Mutating a minibinder against a Rhodobacterales LPS-assembly lipoprotein

The target, an LPS-assembly lipoprotein from Rhodobacterales: MSSFNRRRFLLLSALGLAGCGFTPAYAPGGAGNRLQDSIEVDAPSDRPGYLLTRHLEDRLGRAGAARYGLSYAIELSEAPIAISANNVTTRYNVLGEITYALRDLTSGAVLASGKVDSFTSYSTSGTTVATQAAKRDAEARLMVVLGDQIVTRLLAASPDLPA

The starting binder, 70 residues long: EPEFLRRLPPEARERLERLIAEKRAAGDYSAAAQVRFWDEIFAIAGENGAPLPELYREVRRYYDRLPAEQ

Predicted complex (target, then binder):
Amino acid sequence: MSSFNRRRFLLLSALGLAGCGFTPAYAPGGAGNRLQDSIEVDAPSDRPGYLLTRHLEDRLGRAGAARYGLSYAIELSEAPIAISANNVTTRYNVLGEITYALRDLTSGAVLASGKVDSFTSYSTSGTTVATQAAKRDAEARLMVVLGDQIVTRLLAASPDLPA
Amino acid sequence: EPEFLRRLPPEARERLERLIAEKRAAGDYSAAAQVRFWDEIFAIAGENGAPLPELYREVRRYYDRLPAEQ
Repeated sequence: MSSFNRRRFLLLSALGLAGCGFTPAYAPGGAGNRLQDSIEVDAPSDRPGYLLTRHLEDRLGRAGAARYGLSYAIELSEAPIAISANNVTTRYNVLGEITYALRDLTSGAVLASGKVDSFTSYSTSGTTVATQAAKRDAEARLMVVLGDQIVTRLLAASPDLPA
Repeated sequence: EPEFLRRLPPEARERLERLIAEKRAAGDYSAAAQVRFWDEIFAIAGENGAPLPELYREVRRYYDRLPAEQ
């Protein structure tokens, strides 16, 4: 008869699991809580910037009334890493470097800044269309890696930010 | 109507409006679909010298779905 008791049990079990054994970085009063939903990420102007902004917002939340602004500058390049016997490049690294700054939106002061770098790779085998798709995928994966590095740096810096 | 949309040349405005209408009709807000949509928007803006921060914010506010904002 009563599926109501089963649902109460599942809700209580879920709450118990969430309350036991974890101290998340985003706990109230913790470093992550100060940054969550409080940062306005700069508007992108191209595809790499959009990918980065979206990922940063997925990780940090989107501010309704932002306290901080996060600016960035993305530098991308490619380097060949494999060449065939016929002197044709068969793989590339996509190299990325992002300089970022977290600012207090009221004072304009830079509260934290830094530089992150990484790379991903893609193959040039197949058609031109397939190569372009592989390059775009490598760029997308690179923005995720660099975005995660930025989040880590901001969380590490957040205990030293003004309250 | 966003004011920035009115300032685009007629052909660019029509293309942008078509992209937005097609986006809404398809209802596909997957990551891949969002990347393709914005890549097209950035292309329109670049071809016409449009101020991208304002265009991005206006299109995002009125025409795109933002799951984190729900």

The site on the target comprises a loop from Ala43 to Asp46 and the following helix, which presents Tyr50 and Leu51 among the charged Arg47, Arg54 and Glu57. Target Arg62 and Arg136 lie nearby, and the binder approaches with its third and fourth helices. All structures and outcomes here come from computation, and none from measurement. Each mutant is made from and compared with the reference, meaning the best design so far.

1. The first mutant has isoleucine in place of Val35, which rests against target Arg47, Tyr50 and Leu51, and glycine in place of binder Ala45, which has no lasting target contact. The modelled interaction gets much stronger, and this becomes the reference. Ile35 keeps Tyr50 and Leu51 but leaves Arg47. Binder Arg57 now reaches target Ala43, while binder Phe42 loses contact with Arg47 and Tyr50. The larger side chain may fit the hydrophobic patch better, although its effect is not separated from the glycine's.

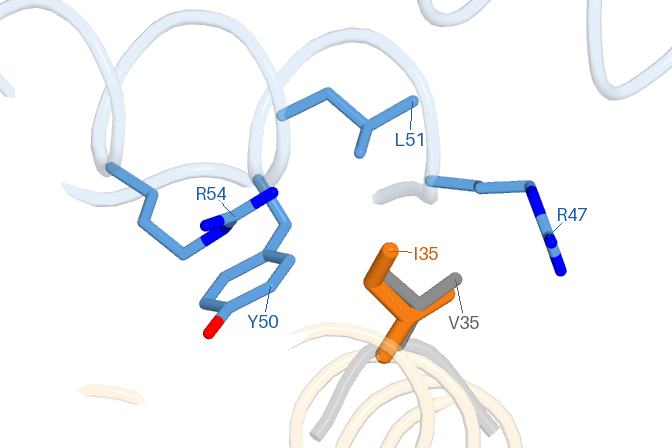
Isoleucine (orange) in place of Val35 (gray), with target Arg47, Tyr50, Leu51 and Arg54 in blue. Here and below, any dashes link polar atoms that lie close in one sampled model; some don't hold up in repeat predictions, and the text doesn't count them.

2. Glutamine goes in place of Arg60, which forms a salt bridge with target Glu57 while lying near the like charge of target Arg62. This is predicted to be very harmful. The binder can no longer be placed reliably, which suggests that the bridge is worth more than any relief from repulsion.

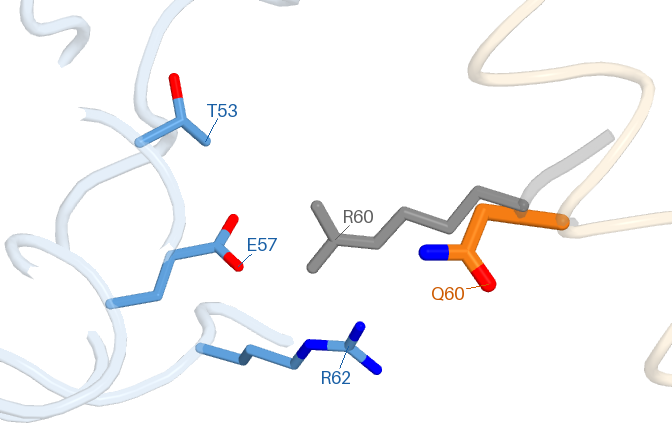
Glutamine in place of Arg60, with target Thr53, Glu57 and Arg62.

3. Next comes arginine in place of Tyr56, whose ring lies against target Ala43, Pro44 and Tyr50. The mutation is predicted to impair binding severely, and no convincing complex emerges. A flexible, charged chain is probably a poor substitute for a ring on this largely nonpolar surface.

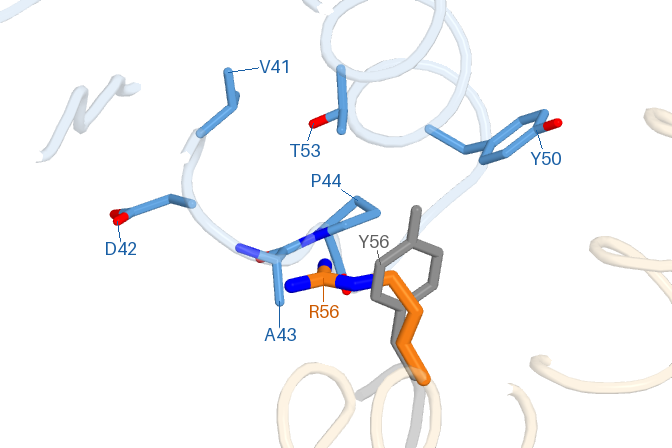
Arginine in place of Tyr56, with target residues including Ala43, Pro44 and Tyr50.

4. This mutant has glycine in place of Asp39, the salt-bridge partner of target Arg47, and serine in place of Leu52, which touches target Ser45. The modelled interaction gets far weaker, leaving the binder's position uncertain. The lost charge, the lost packing or a helix loosened by glycine could each be responsible.

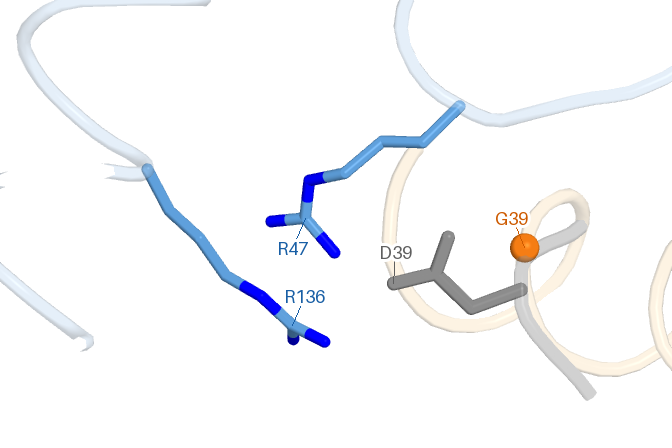
Glycine in place of Asp39, with target Arg47 and Arg136.

5. Methionine in place of Gln34, which only grazes target Tyr50, accompanies arginine in place of Phe42, which covers target Pro44, Ser45 and Asp46. The pair is predicted to be very harmful and yields no dependable docking. I suspect the loss of the ring against the loop, though neither mutation is tested alone.

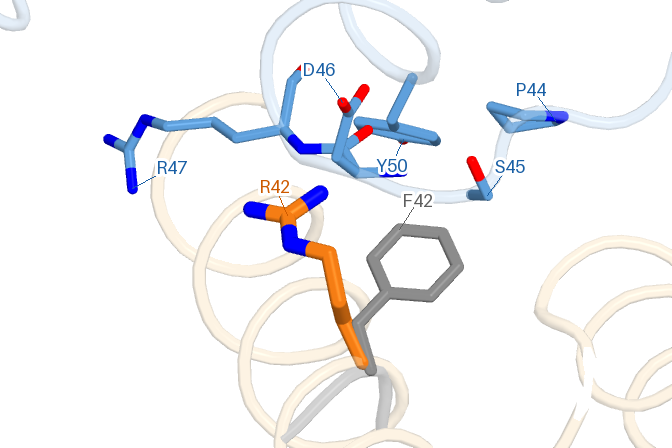
Arginine in place of Phe42, with target Pro44 to Arg47 and Tyr50.

6. In the binder's second helix, alanine goes in place of Glu17, which makes no persistent contact with the target. This is predicted to improve binding, and Ala17 joins the reference. The alanine makes no such contact either, so the interface does not explain the gain. Its preference for helices might steady the fold.

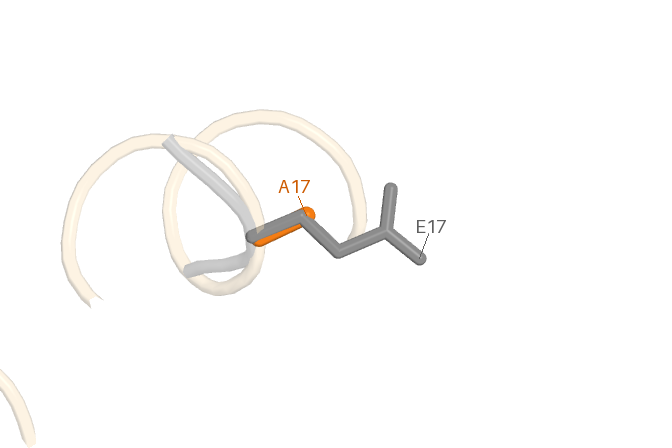
Alanine in place of Glu17, with no target residue near enough to show.

7. Here we have arginine in place of Asp39, which lies against target Arg47 and pairs with its charge. The modelled interaction gets much weaker, with no trustworthy arrangement of the two chains. The likely cause is that a positive charge now faces target Arg47 and Arg136, turning attraction into repulsion.

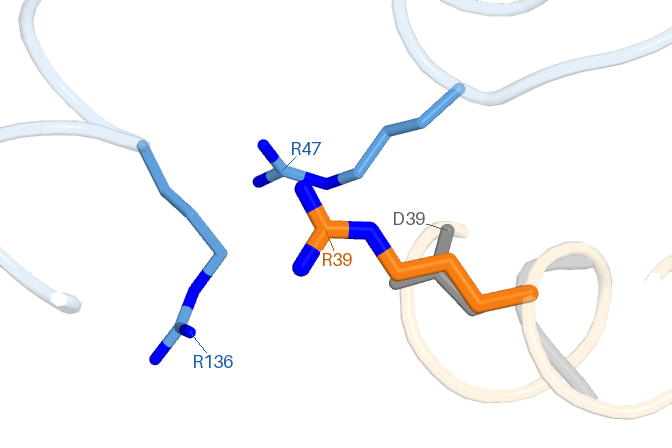
Arginine in place of Asp39, with target Arg47 and Arg136.

8. Methionine again stands in place of Gln34, at the fringe of target Tyr50, now with valine in place of Tyr56, which contacts target Ala43, Pro44 and Tyr50. Together they are predicted to impair binding greatly, and the binder finds no clear seat. Valine may be too short to span the ring's footprint, but the methionine could share the blame.

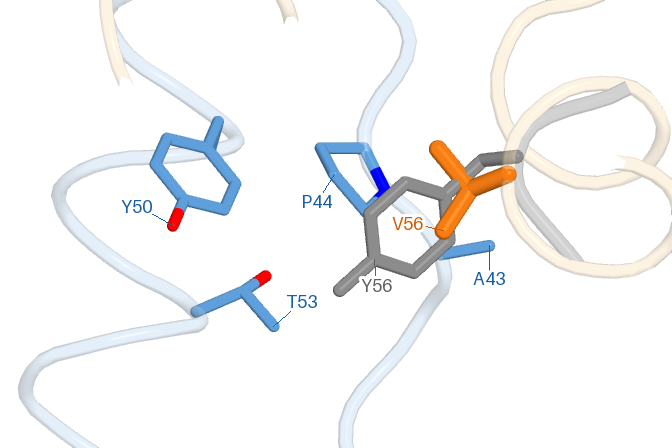
Valine in place of Tyr56, with target Ala43, Pro44, Tyr50 and Thr53.

9. This mutant combines lysine in place of Gln34, glycine in place of Phe42, threonine in place of Tyr56 and leucine in place of Asp64. In the reference, Gln34 brushes target Tyr50, both rings cover the target loop, and Asp64 forms a salt bridge with target Arg62. The set is predicted to be very harmful, and the docking is unresolved. Stripping away both rings and a bridge plausibly removes too much, though the individual costs are unknown.

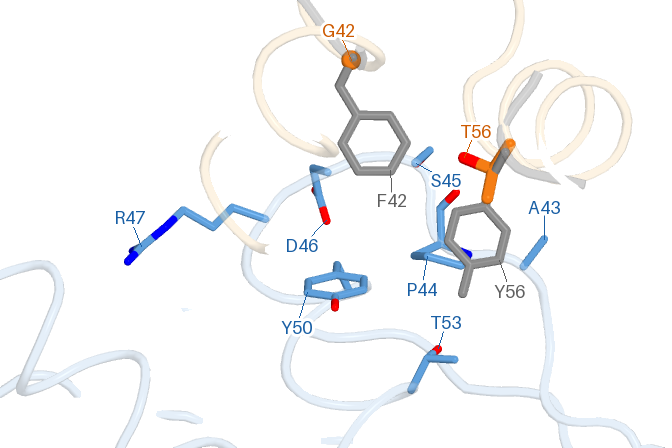
Threonine in place of Tyr56 and glycine in place of Phe42, with target Ala43 to Arg47, Tyr50 and Thr53.

10. Aspartate goes in place of Leu52, which leans on target Ser45. The modelled interaction gets far weaker, and no reliable complex forms. Burying a carboxylate against the loop, not far from target Asp46, is probably costly where leucine sits comfortably.

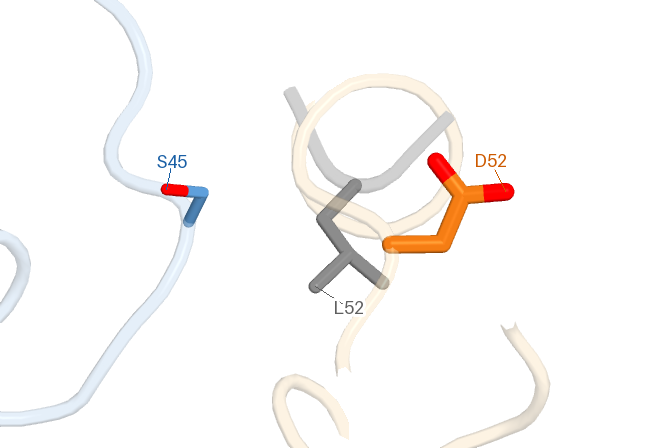
Aspartate in place of Leu52, with target Ser45.

11. Now the binder carries asparagine in place of Arg7, glutamine in place of both Lys23 and Arg36, and leucine in place of Pro67. None of the old residues consistently touches the target. The combination is predicted to be helpful, and all four pass into the reference. The new residues also stay off the target, but binder Gln34 gains a hydrogen bond to target Arg54. That bond may contribute, as may a reduced positive charge opposite an arginine-rich site, but no single mutation can be credited.

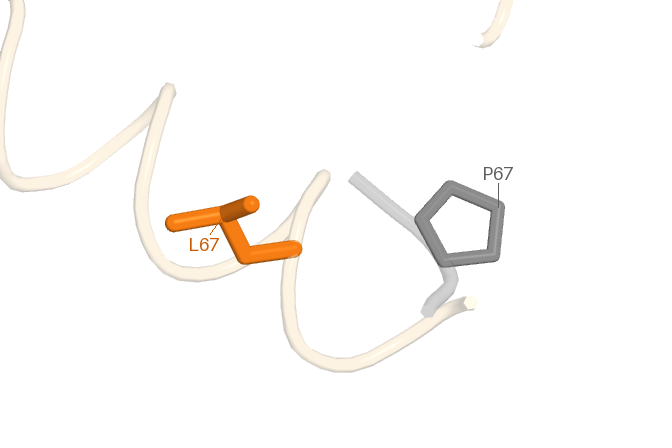
Leucine in place of Pro67, with no target residue near enough to show.

12. The mutations are phenylalanine in place of Leu8, serine in place of Asp39, tyrosine in place of Phe42 and aspartate in place of Leu52. Leu8 has no regular target partner, Asp39 now bridges target Arg47 and Arg136, and Phe42 and Leu52 lie on the target loop. The mutant is predicted to impair binding severely and cannot be docked with confidence. Aspartate at 52 is enough to do this in mutant 10, so we learn little about the others.

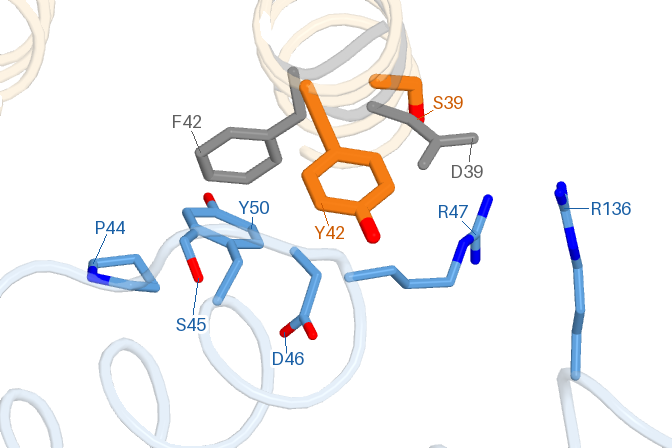
Tyrosine in place of Phe42 and serine in place of Asp39, with target Pro44 to Arg47, Tyr50 and Arg136.

13. Methionine goes in place of Pro53, which touches target Ser45, and tryptophan in place of Tyr56, which sits on target Ala43, Pro44 and Tyr50. The modelled interaction gets much weaker, with no well-defined binding geometry. Tryptophan may be too bulky here, or the proline may be needed to shape the beginning of the fourth helix.

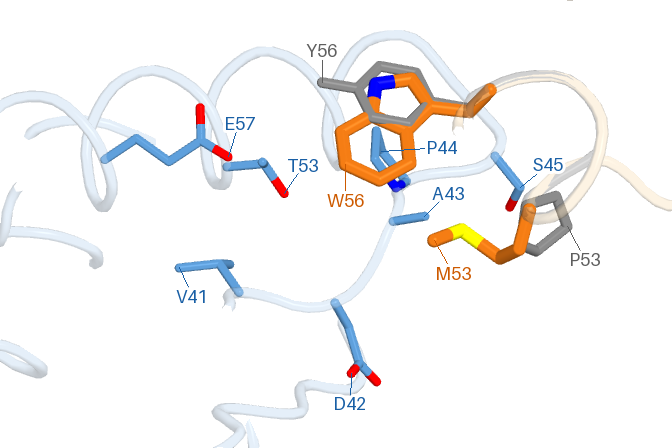
Tryptophan in place of Tyr56 and methionine in place of Pro53, with target Val41 to Ser45, Thr53 and Glu57.

14. This binder has leucine in place of Gln34, glutamate in place of Ile35, tyrosine in place of Arg57 and lysine in place of Arg60. On the target, the old residues respectively hydrogen-bond to Arg54, cover Tyr50 and Leu51, touch Ala43 and pair with Glu57. The set is predicted to be very harmful. Glu35 keeps the isoleucine's contacts and bridges to target Arg47 and Arg54, and Tyr57 still meets Ala43. However, Leu34 cannot make the hydrogen bond, and Lys60 misses Glu57 while staying near target Arg62. Binder Asp39 also loses its bridge to Arg47, and binder Pro53 and Tyr56 part from target Ser45 and Tyr50, respectively. The new salt bridges apparently do not repay these losses.

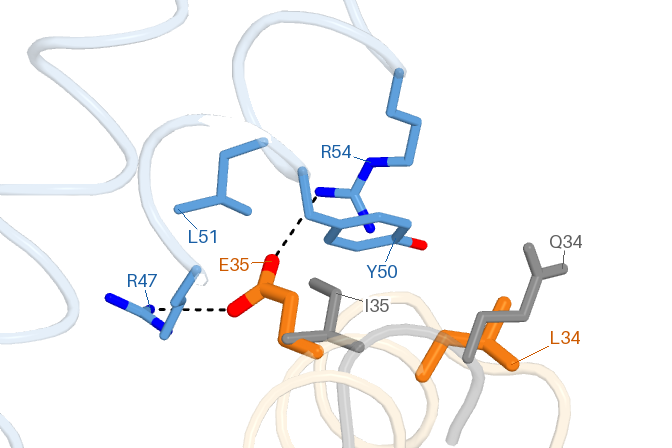
Glutamate in place of Ile35 and leucine in place of Gln34, with target Arg47, Tyr50, Leu51 and Arg54.

15. Alanine in place of Glu11, which has no stable target contact, comes with tyrosine in place of Phe42, which lies across target Pro44, Ser45 and Asp46. The pair is predicted to impair binding. Tyr42 keeps those contacts and hydrogen-bonds to the Pro44 backbone, while binder Arg60 settles against target Arg62 and Ile35 loses target Tyr50. Accommodating the hydroxyl may shift the binder, though an effect of Ala11 cannot be excluded.

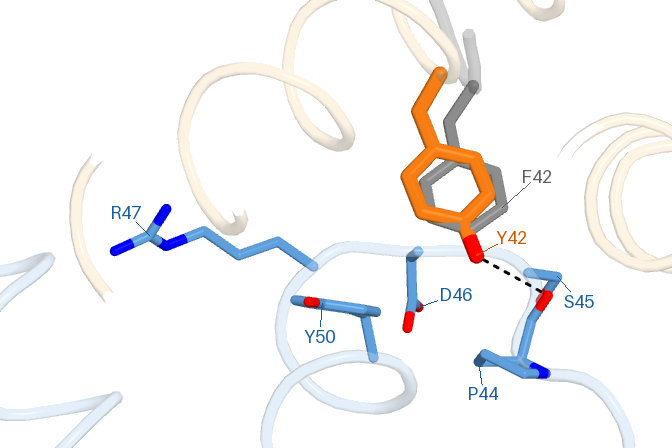
Tyrosine in place of Phe42, with target Pro44, Ser45, Asp46, Arg47 and Tyr50.

16. Tyrosine in place of Phe42, on the target loop, is now paired with valine in place of Ile35, on target Tyr50 and Leu51. The modelled interaction gets far weaker. Val35 only skims the target helix, Tyr42 bonds to the Pro44 backbone but loses its packing there, and binder Gln34 lets go of target Arg54. The larger loss than in mutant 15 suggests that isoleucine's extra carbon matters, although the two also differ at binder position 11.

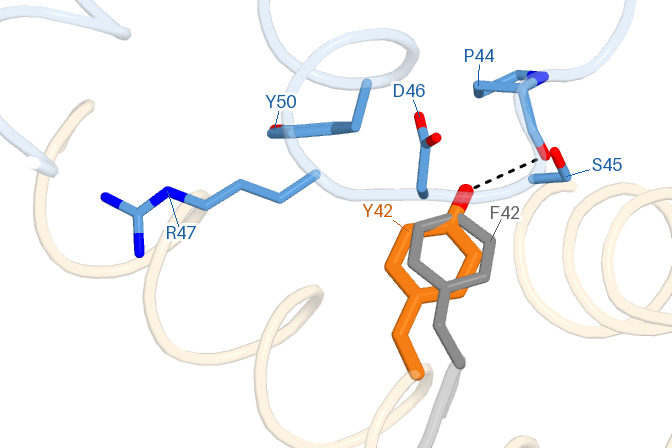
Tyrosine in place of Phe42, with target Pro44 to Arg47 and Tyr50.

The best design is mutant 11, which has a confidently modelled interface and is predicted to bind far better than the start. It carries Asn7, Ala17, Gln23, Ile35, Gln36, Gly45 and Leu67.

Its sequence: EPEFLRNLPPEARERLARLIAEQRAAGDYSAAAQIQFWDEIFAIGGENGAPLPELYREVRRYYDRLLAEQ

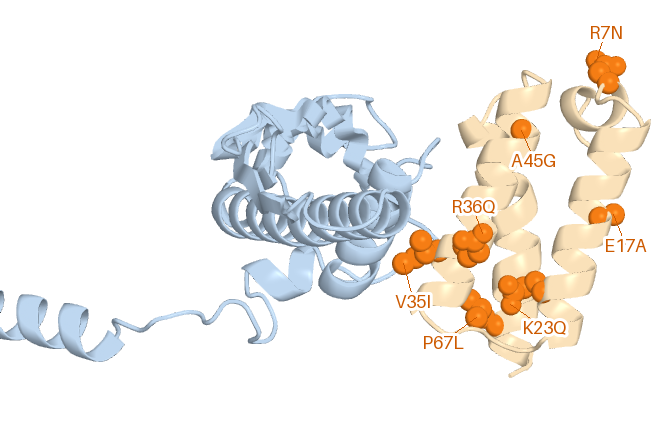
The whole final complex, with the target pale blue, the binder pale orange and side chains that differ from the start as orange spheres.

For this target, the predictions favor a closely fitted hydrophobic center. Binder Ile35 and Trp38 lie on target Tyr50, with Ile35 also reaching Leu51, while binder Phe42, Leu52, Pro53 and Tyr56 cover the target loop. Around that center they favor complementary polar groups: binder Asp39 for target Arg47 and Arg136, Arg60 for target Glu57, Asp64 for target Arg62, and Gln34 for target Arg54. Single mutations support Asp39, Leu52, Tyr56 and Arg60 most directly, while the rest are inferred from contacts or combined changes.

The predictions argue against putting charge into the nonpolar contacts, reversing the charge at binder position 39 or neutralizing position 60. Less certainly, they disfavor shortening Ile35 or altering the ring at 42. Away from the interface, they favor alanine at 17 and possibly fewer positive side chains.